Substitutions in a minibinder against Death-on-curing protein

The target is Death-on-curing protein from Paenibacillaceae, with this sequence: MKIIYLTRKQIVQLHDYALSQDGGLDGIKEPGYLDLIAEKPYTTLFNEEQYPGLFLKAAIYMEGLATAHAFNDANKRTALFVMLTFMSINGYSIDADADDLFEVTILVATNRWNRTQLARWIEEHARLS

The starting minibinder is: MKSRREKFIITLFFAIIFLYKTLIKEVKDEEEKKILFSRARKQLKELARETGDKDIEEAFEDFLETYEE

Predicted structure:
């Protein structure tokens, strides 16, 4: 199967789930960022993918959502859910406990990890399911 | 009161089941549906076992009854 991408609508729906855990102010703060984040993983230039590979694409979703503040609240939790569900629908689970997942999310959100470091971490913990 | 870990797993379970229901409904190719269902079943089963939550277990069984045809 080809890579299955998440739509803007699906990202917003995942944000709804993220809010259900800890509450917070609902709403989209920067709708243009959501469009950019949703489209970036399959961006092509001269018919060439700019971000090849499943793990890099997952990292792009997570980095974008964790750092761009597209929502009023729950940006970090949404970023994590989007990465995990993107990997899930493409046949991978992430072998890490919840505390490790939360820590990685903070490292990305605070710019302590770049996209390449995140993609490597995802690849190292990904397991076919 | 559920722990942060349990809340996270429960929320992830329902997010995954919702997303898979949408995908399976929209996919036209029967082999792709079987692949998506197989992925969902494995991952949802694992999440349901981690918490032991009865609502998750019921939701998982309902998902199986709907899509194992």

All structures and binding outcomes here are computed predictions, and none has been measured experimentally.

Mutant 1 makes the substitution L19Y in the starting design, our reference until something improves on it. L19, in the binder's first helix, rests against target L6, Q10 and I89. Predicted affinity decreases sharply, and the mutant cannot be placed reliably on the target. A tyrosine ring is probably too bulky for this spot, and its hydroxyl may suit the largely nonpolar surroundings poorly.

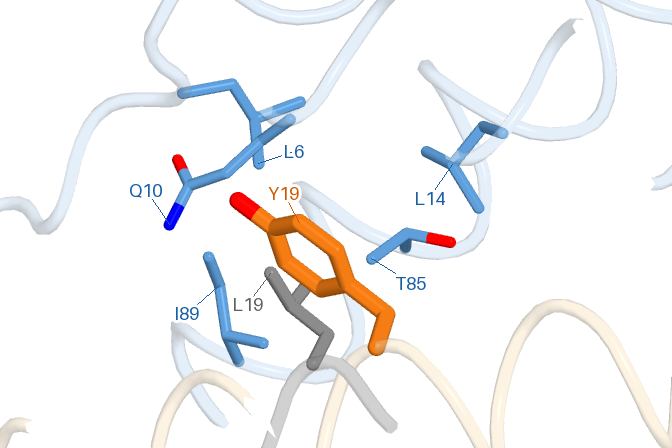
L19Y near target L6, Q10, L14, T85 and I89, with the old side chain gray, the new one orange and target residues blue. Only one of the repeated predictions is pictured each time, with dashes for its possible hydrogen bonds; the description keeps to bonds found in a majority of the models.

Mutant 2 is F8A/R39T. Binder F8, in the first helix, nestles among target L80, F81, L84, A98, L101 and F102. R39, in the second helix, hydrogen bonds to the backbone of target I89 and lies along N90 and G91. The pair is predicted to be strongly deleterious, with no dependable binding arrangement. Alanine cannot fill a ring's place and threonine lacks arginine's reach, so either could be responsible.

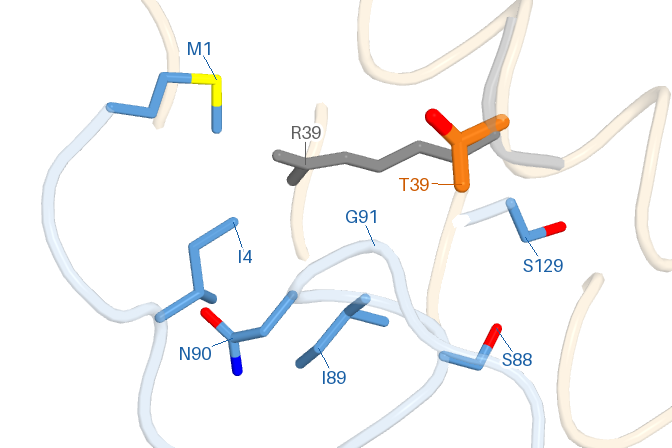
R39T overlaid on the reference pose, near target S88, I89, N90 and G91.

Mutant 3, F14G/A15D, changes adjacent first-helix residues that both touch target Y17. The modelled interaction gets much weaker, and the binder's position becomes uncertain. Glycine removes an aromatic contact and tends to destabilize helices, while aspartate brings a charge up against a ring. Both are plausible causes, and this mutant cannot separate them.

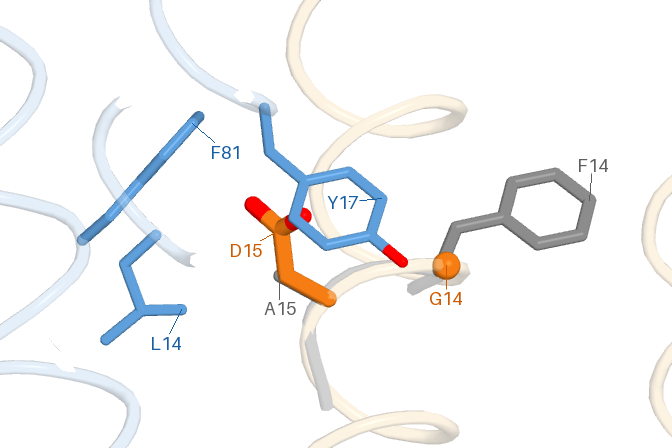
F14G/A15D overlaid on the reference pose, beside target L14, Y17 and F81.

Mutant 4 carries I35E in the second helix, where the isoleucine leans on target M1. Predicted affinity falls steeply. E35 still reaches M1, although binder E32 no longer does, and binder Q43 gains a hydrogen bond to the backbone of target Y92. These shifts hardly explain so large a loss. Possibly a charge is costly beside methionine, or the isoleucine helps hold the binder's helices together.

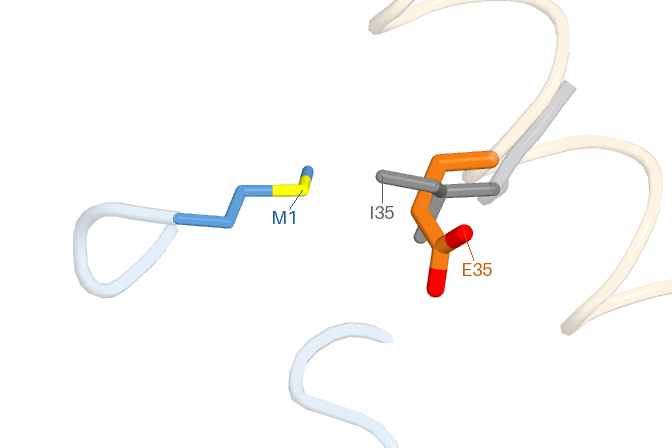
I35E next to target M1.

Mutant 5 is K7R/F18T, both in the first helix. K7 only grazes target Q21, and F18 lies against target Q13 and Y17. The combination is predicted to be beneficial and becomes the reference. R7 forms a salt bridge with target D22, T18 hydrogen bonds to Y17 while staying in close contact with it, and binder L12 now meets target F81. Either new polar interaction could account for the gain, as the substitutions are not tested separately.

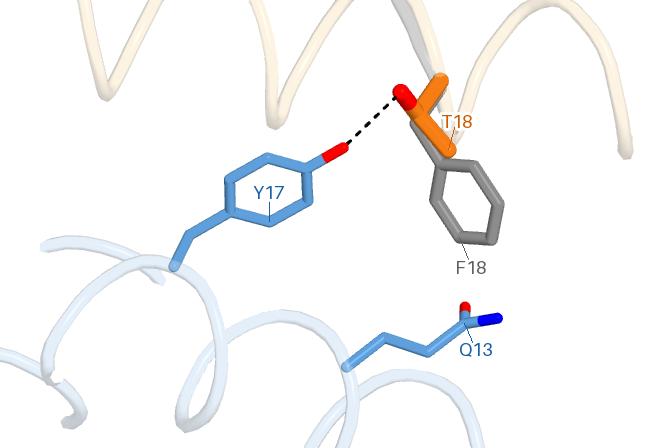
F18T with target Q13 and Y17.

Mutant 6 introduces I56A in the third helix, at a position with no consistent target contact. Predicted affinity increases, so A56 joins R7 and T18 in the reference. The alanine makes no lasting contact either. Elsewhere, binder I16 and R39 settle against target S88 and I89, respectively. Binder L19 loses target L6, E32 loses M1, and Q43 loses its bond to the S88 backbone. The contacts offer no clear explanation, though a subtle adjustment of the helical bundle is conceivable.

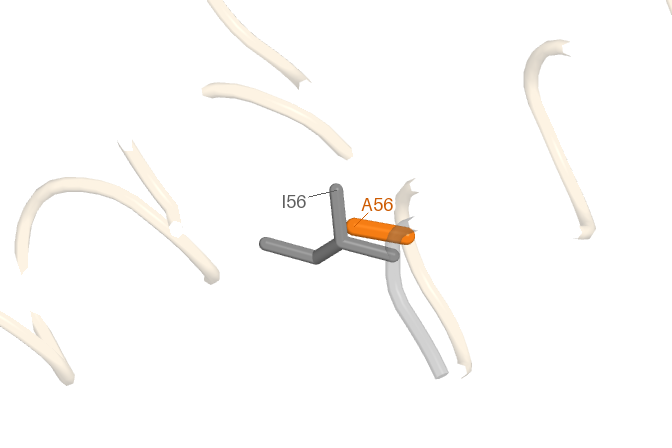
I56A, with no target residue close enough to be drawn.

Mutant 7 is Y20W. This first-helix tyrosine hydrogen bonds to the backbone of target S88 and touches I89. The substitution is predicted to be neutral and is not kept. W20 also touches I89 and bonds to S88, now through the serine side chain, with minor contact changes elsewhere. Tryptophan likely works because it too combines a large ring with a hydrogen bond donor.

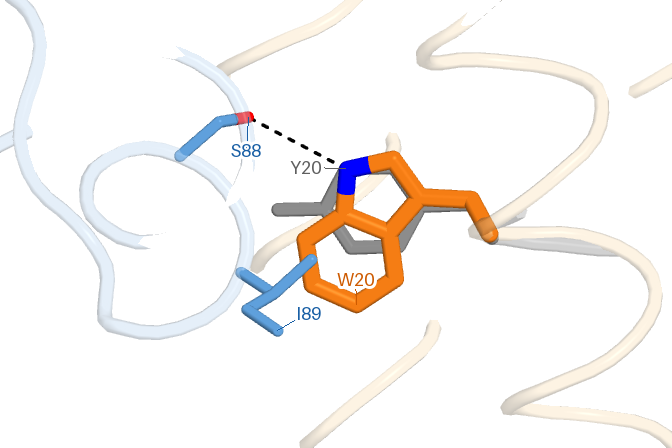
Y20W beside target S88 and I89.

Mutant 8 tests A15D alone, replacing the small methyl group that faces target Y17. Predicted affinity drops drastically, and no trustworthy complex emerges. The aspartate is thus damaging without any help from F14G. The likely reason is that a carboxylate, crowded against an aromatic surface, gives up water and finds no compensating partner.

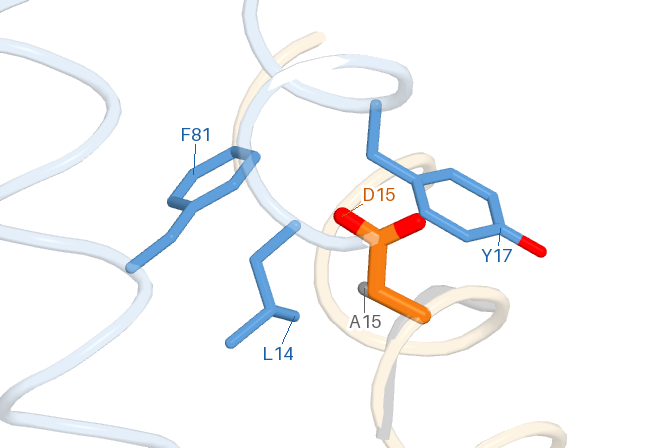
A15D overlaid on the reference pose, among target L14, Y17 and F81.

Mutant 9 is L12M, at a first-helix leucine contacting target F81 and L84. The modelled interaction gets weaker, and the leucine stays. M12 keeps L84 but misses F81. Binder F8 also loses L84 and R39 loses close packing with target I89, while E32 and Q43 regain earlier contacts. Branched leucine seems to fit this hydrophobic surface better than the slimmer, more flexible methionine.

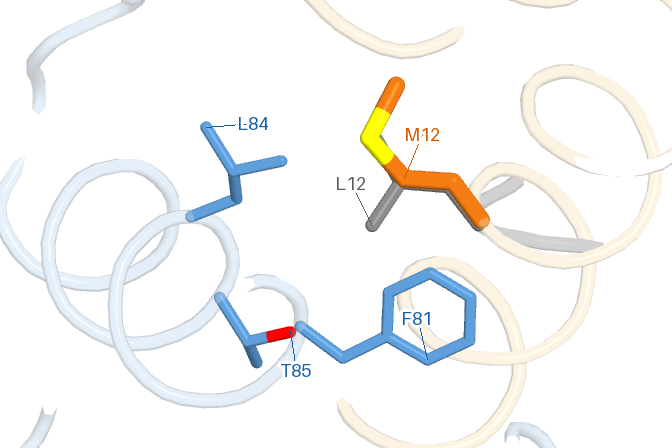
L12M with target F81, L84 and T85.

Mutant 10 is R4L/L36M. Binder R4, early in the first helix, lies against target F102, and L36, in the second, touches target M1. Together they are predicted to be highly deleterious. L4 merely brushes target D22, M36 only skims target I4, and binder F8 loses target A98. Arginine's long side chain may cover F102 in a way leucine cannot, but the loss at M1 could matter just as much.

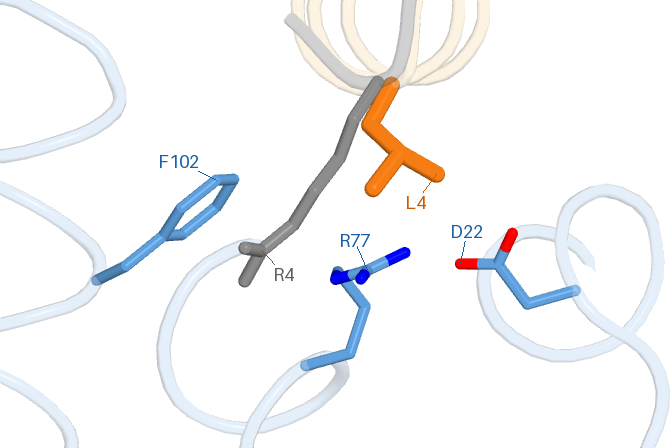
R4L near target D22, R77 and F102.

Mutant 11, R7A/F8A, shortens both the arginine paired with target D22 and the phenylalanine in the hydrophobic pocket around target F81 and L101. A large decrease in predicted affinity follows. A7 has no stable partner and A8 just grazes target Q21. Binder R4, T11 and I16 also lose contacts, while Q43 gains some. An empty pocket and a broken salt bridge may both contribute.

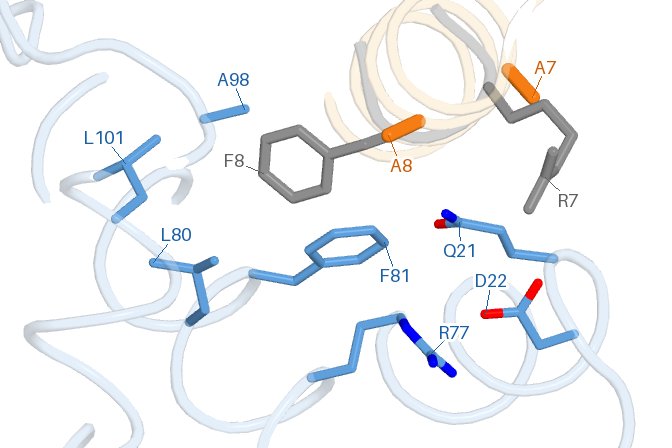
R7A/F8A with target residues including Q21, D22, L80, F81 and L101.

Mutant 12 is R5I/L19A, both in the first helix. R5 touches target A98, and L19 now sits against target Q10, T85 and I89. Predicted affinity is essentially unchanged, and the reference stands. I5 keeps A98, while A19 only faintly reaches the leucine's partners. Binder F14 and Q43 gain contacts, and F8 loses target L84. Position 19 appears to tolerate shrinking better than the enlargement to tyrosine, although R5I could be masking a cost.

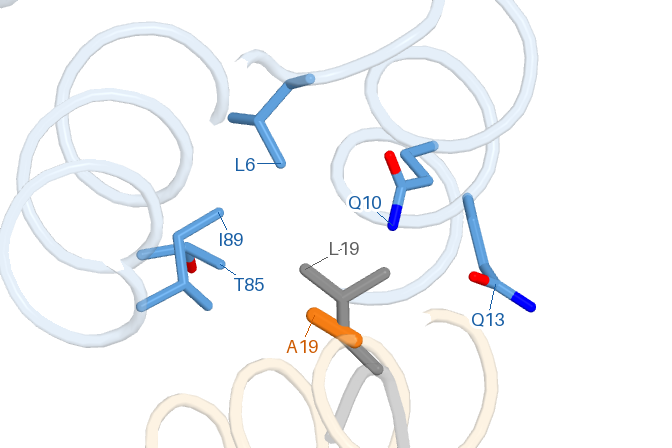
L19A near target L6, Q10, Q13, T85 and I89.

Mutant 13 combines T11N/A15D. In the first helix, T11 fits against target Y17, Q21 and F81, and A15 faces Y17. The modelled interaction is far weaker, with no reliable placement of the binder. Since A15D does this alone, we learn little about N11 except that it offers no rescue.

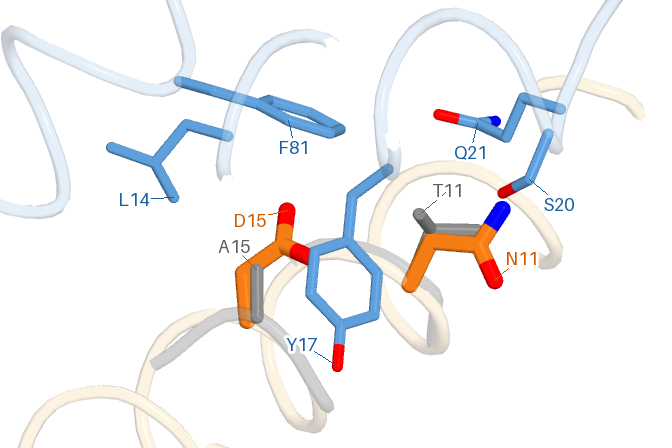
T11N/A15D overlaid on the reference pose, near target Y17, S20, Q21 and F81.

Mutant 14 is Y20Q/E46F. Binder Y20 bonds to the backbone of target S88 and touches I89, whereas E46, in the second helix, has no persistent partner on the target. The pair is predicted to be deleterious. Q20 only brushes S88 and I89, F46 finds no steady contact, and binder F8 and R39 each lose some packing. Given the neutral tryptophan result, position 20 probably benefits from a ring, but an effect of E46F cannot be excluded.

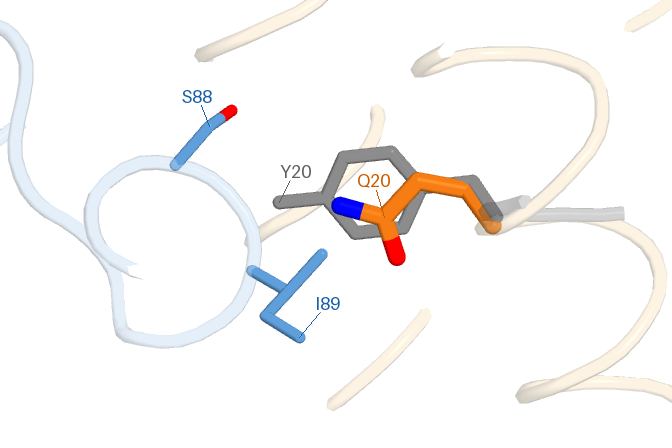
Y20Q beside target S88 and I89.

Mutant 15 makes F8A by itself, removing the ring held among target L80, F81, L84, A98, L101 and F102. Predicted affinity decreases greatly. A8 makes only glancing contact with target Q21 and F81. Binder R4 swaps target F102 for a salt bridge with D22, T11 loses Q21, and gains along the second helix fail to compensate. F8 appears to be an anchor, and its removal could suffice to explain mutants 2 and 11.

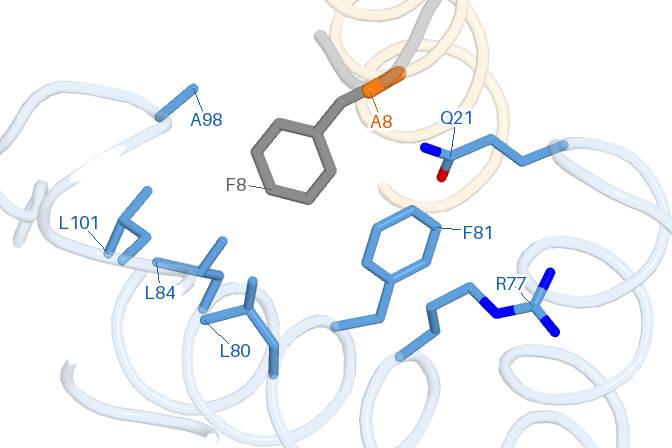
F8A with target residues including L80, F81, L84, A98 and L101.

Mutant 16 is L19I/Q43E. Binder L19 touches target Q10, T85 and I89, while Q43, in the second helix, lies against target S88 and hydrogen bonds to it and to S129. The modelled interaction gets stronger, and both substitutions are kept. I19 retains Q10 and T85 but trades I89 for target L14. E43 stays against S88 without the hydrogen bonds. Binder F14, Y20 and L36 gain packing, while F8, I16 and R39 lose some. Isoleucine's shape may fit the site better, though neither substitution can be credited individually.

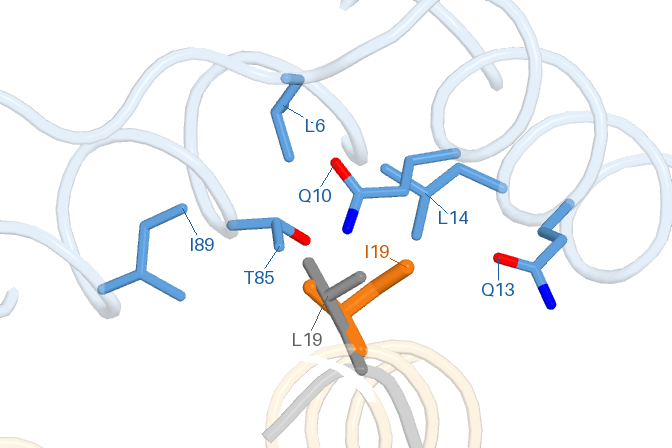
L19I among target L6, Q10, Q13, L14, T85 and I89.

The best design overall is mutant 16, which carries K7R/F18T/L19I/Q43E/I56A. It has a confidently modelled interface and much higher predicted affinity than the start. Its sequence is: MKSRRERFIITLFFAIITIYKTLIKEVKDEEEKKILFSRARKELKELARETGDKDAEEAFEDFLETYEE

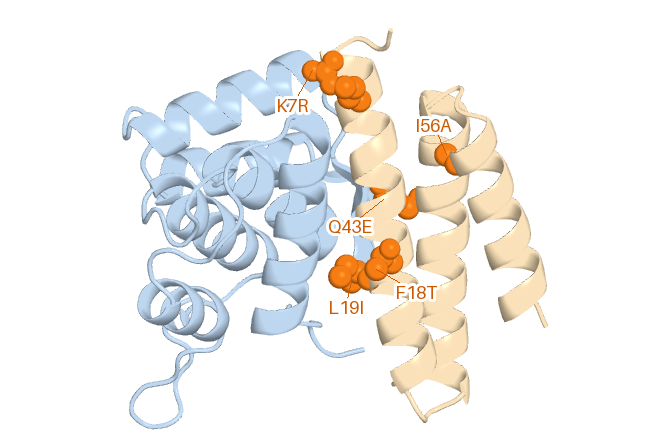
The final complex, with the target pale blue, the binder pale orange and side chains that differ from the start as orange spheres.

Against this target, the predictions favor a mostly hydrophobic face on the binder's first helix. The clearest preferences are F8 in the pocket formed by target L80, F81, A98, L101 and F102, and a small, uncharged residue at 15 against target Y17 and F81. Leucine is favored over methionine at 12, facing target F81 and L84. Position 19 accepts an aliphatic side chain near target Q10 and T85, and position 20 suits an aromatic hydrogen bond donor beside target S88 and I89.

Around that core, the favored design pairs R7 with target D22 and T18 with target Y17. It keeps R4 on target F102, I35 and L36 on target M1, and R39 on the backbone of target I89. Of these, only I35 is tested alone. Away from the interface, alanine is preferred to isoleucine at 56. The predictions argue most strongly against emptying the F8 pocket, putting an acidic residue at 15 or 35, and forcing tyrosine into position 19.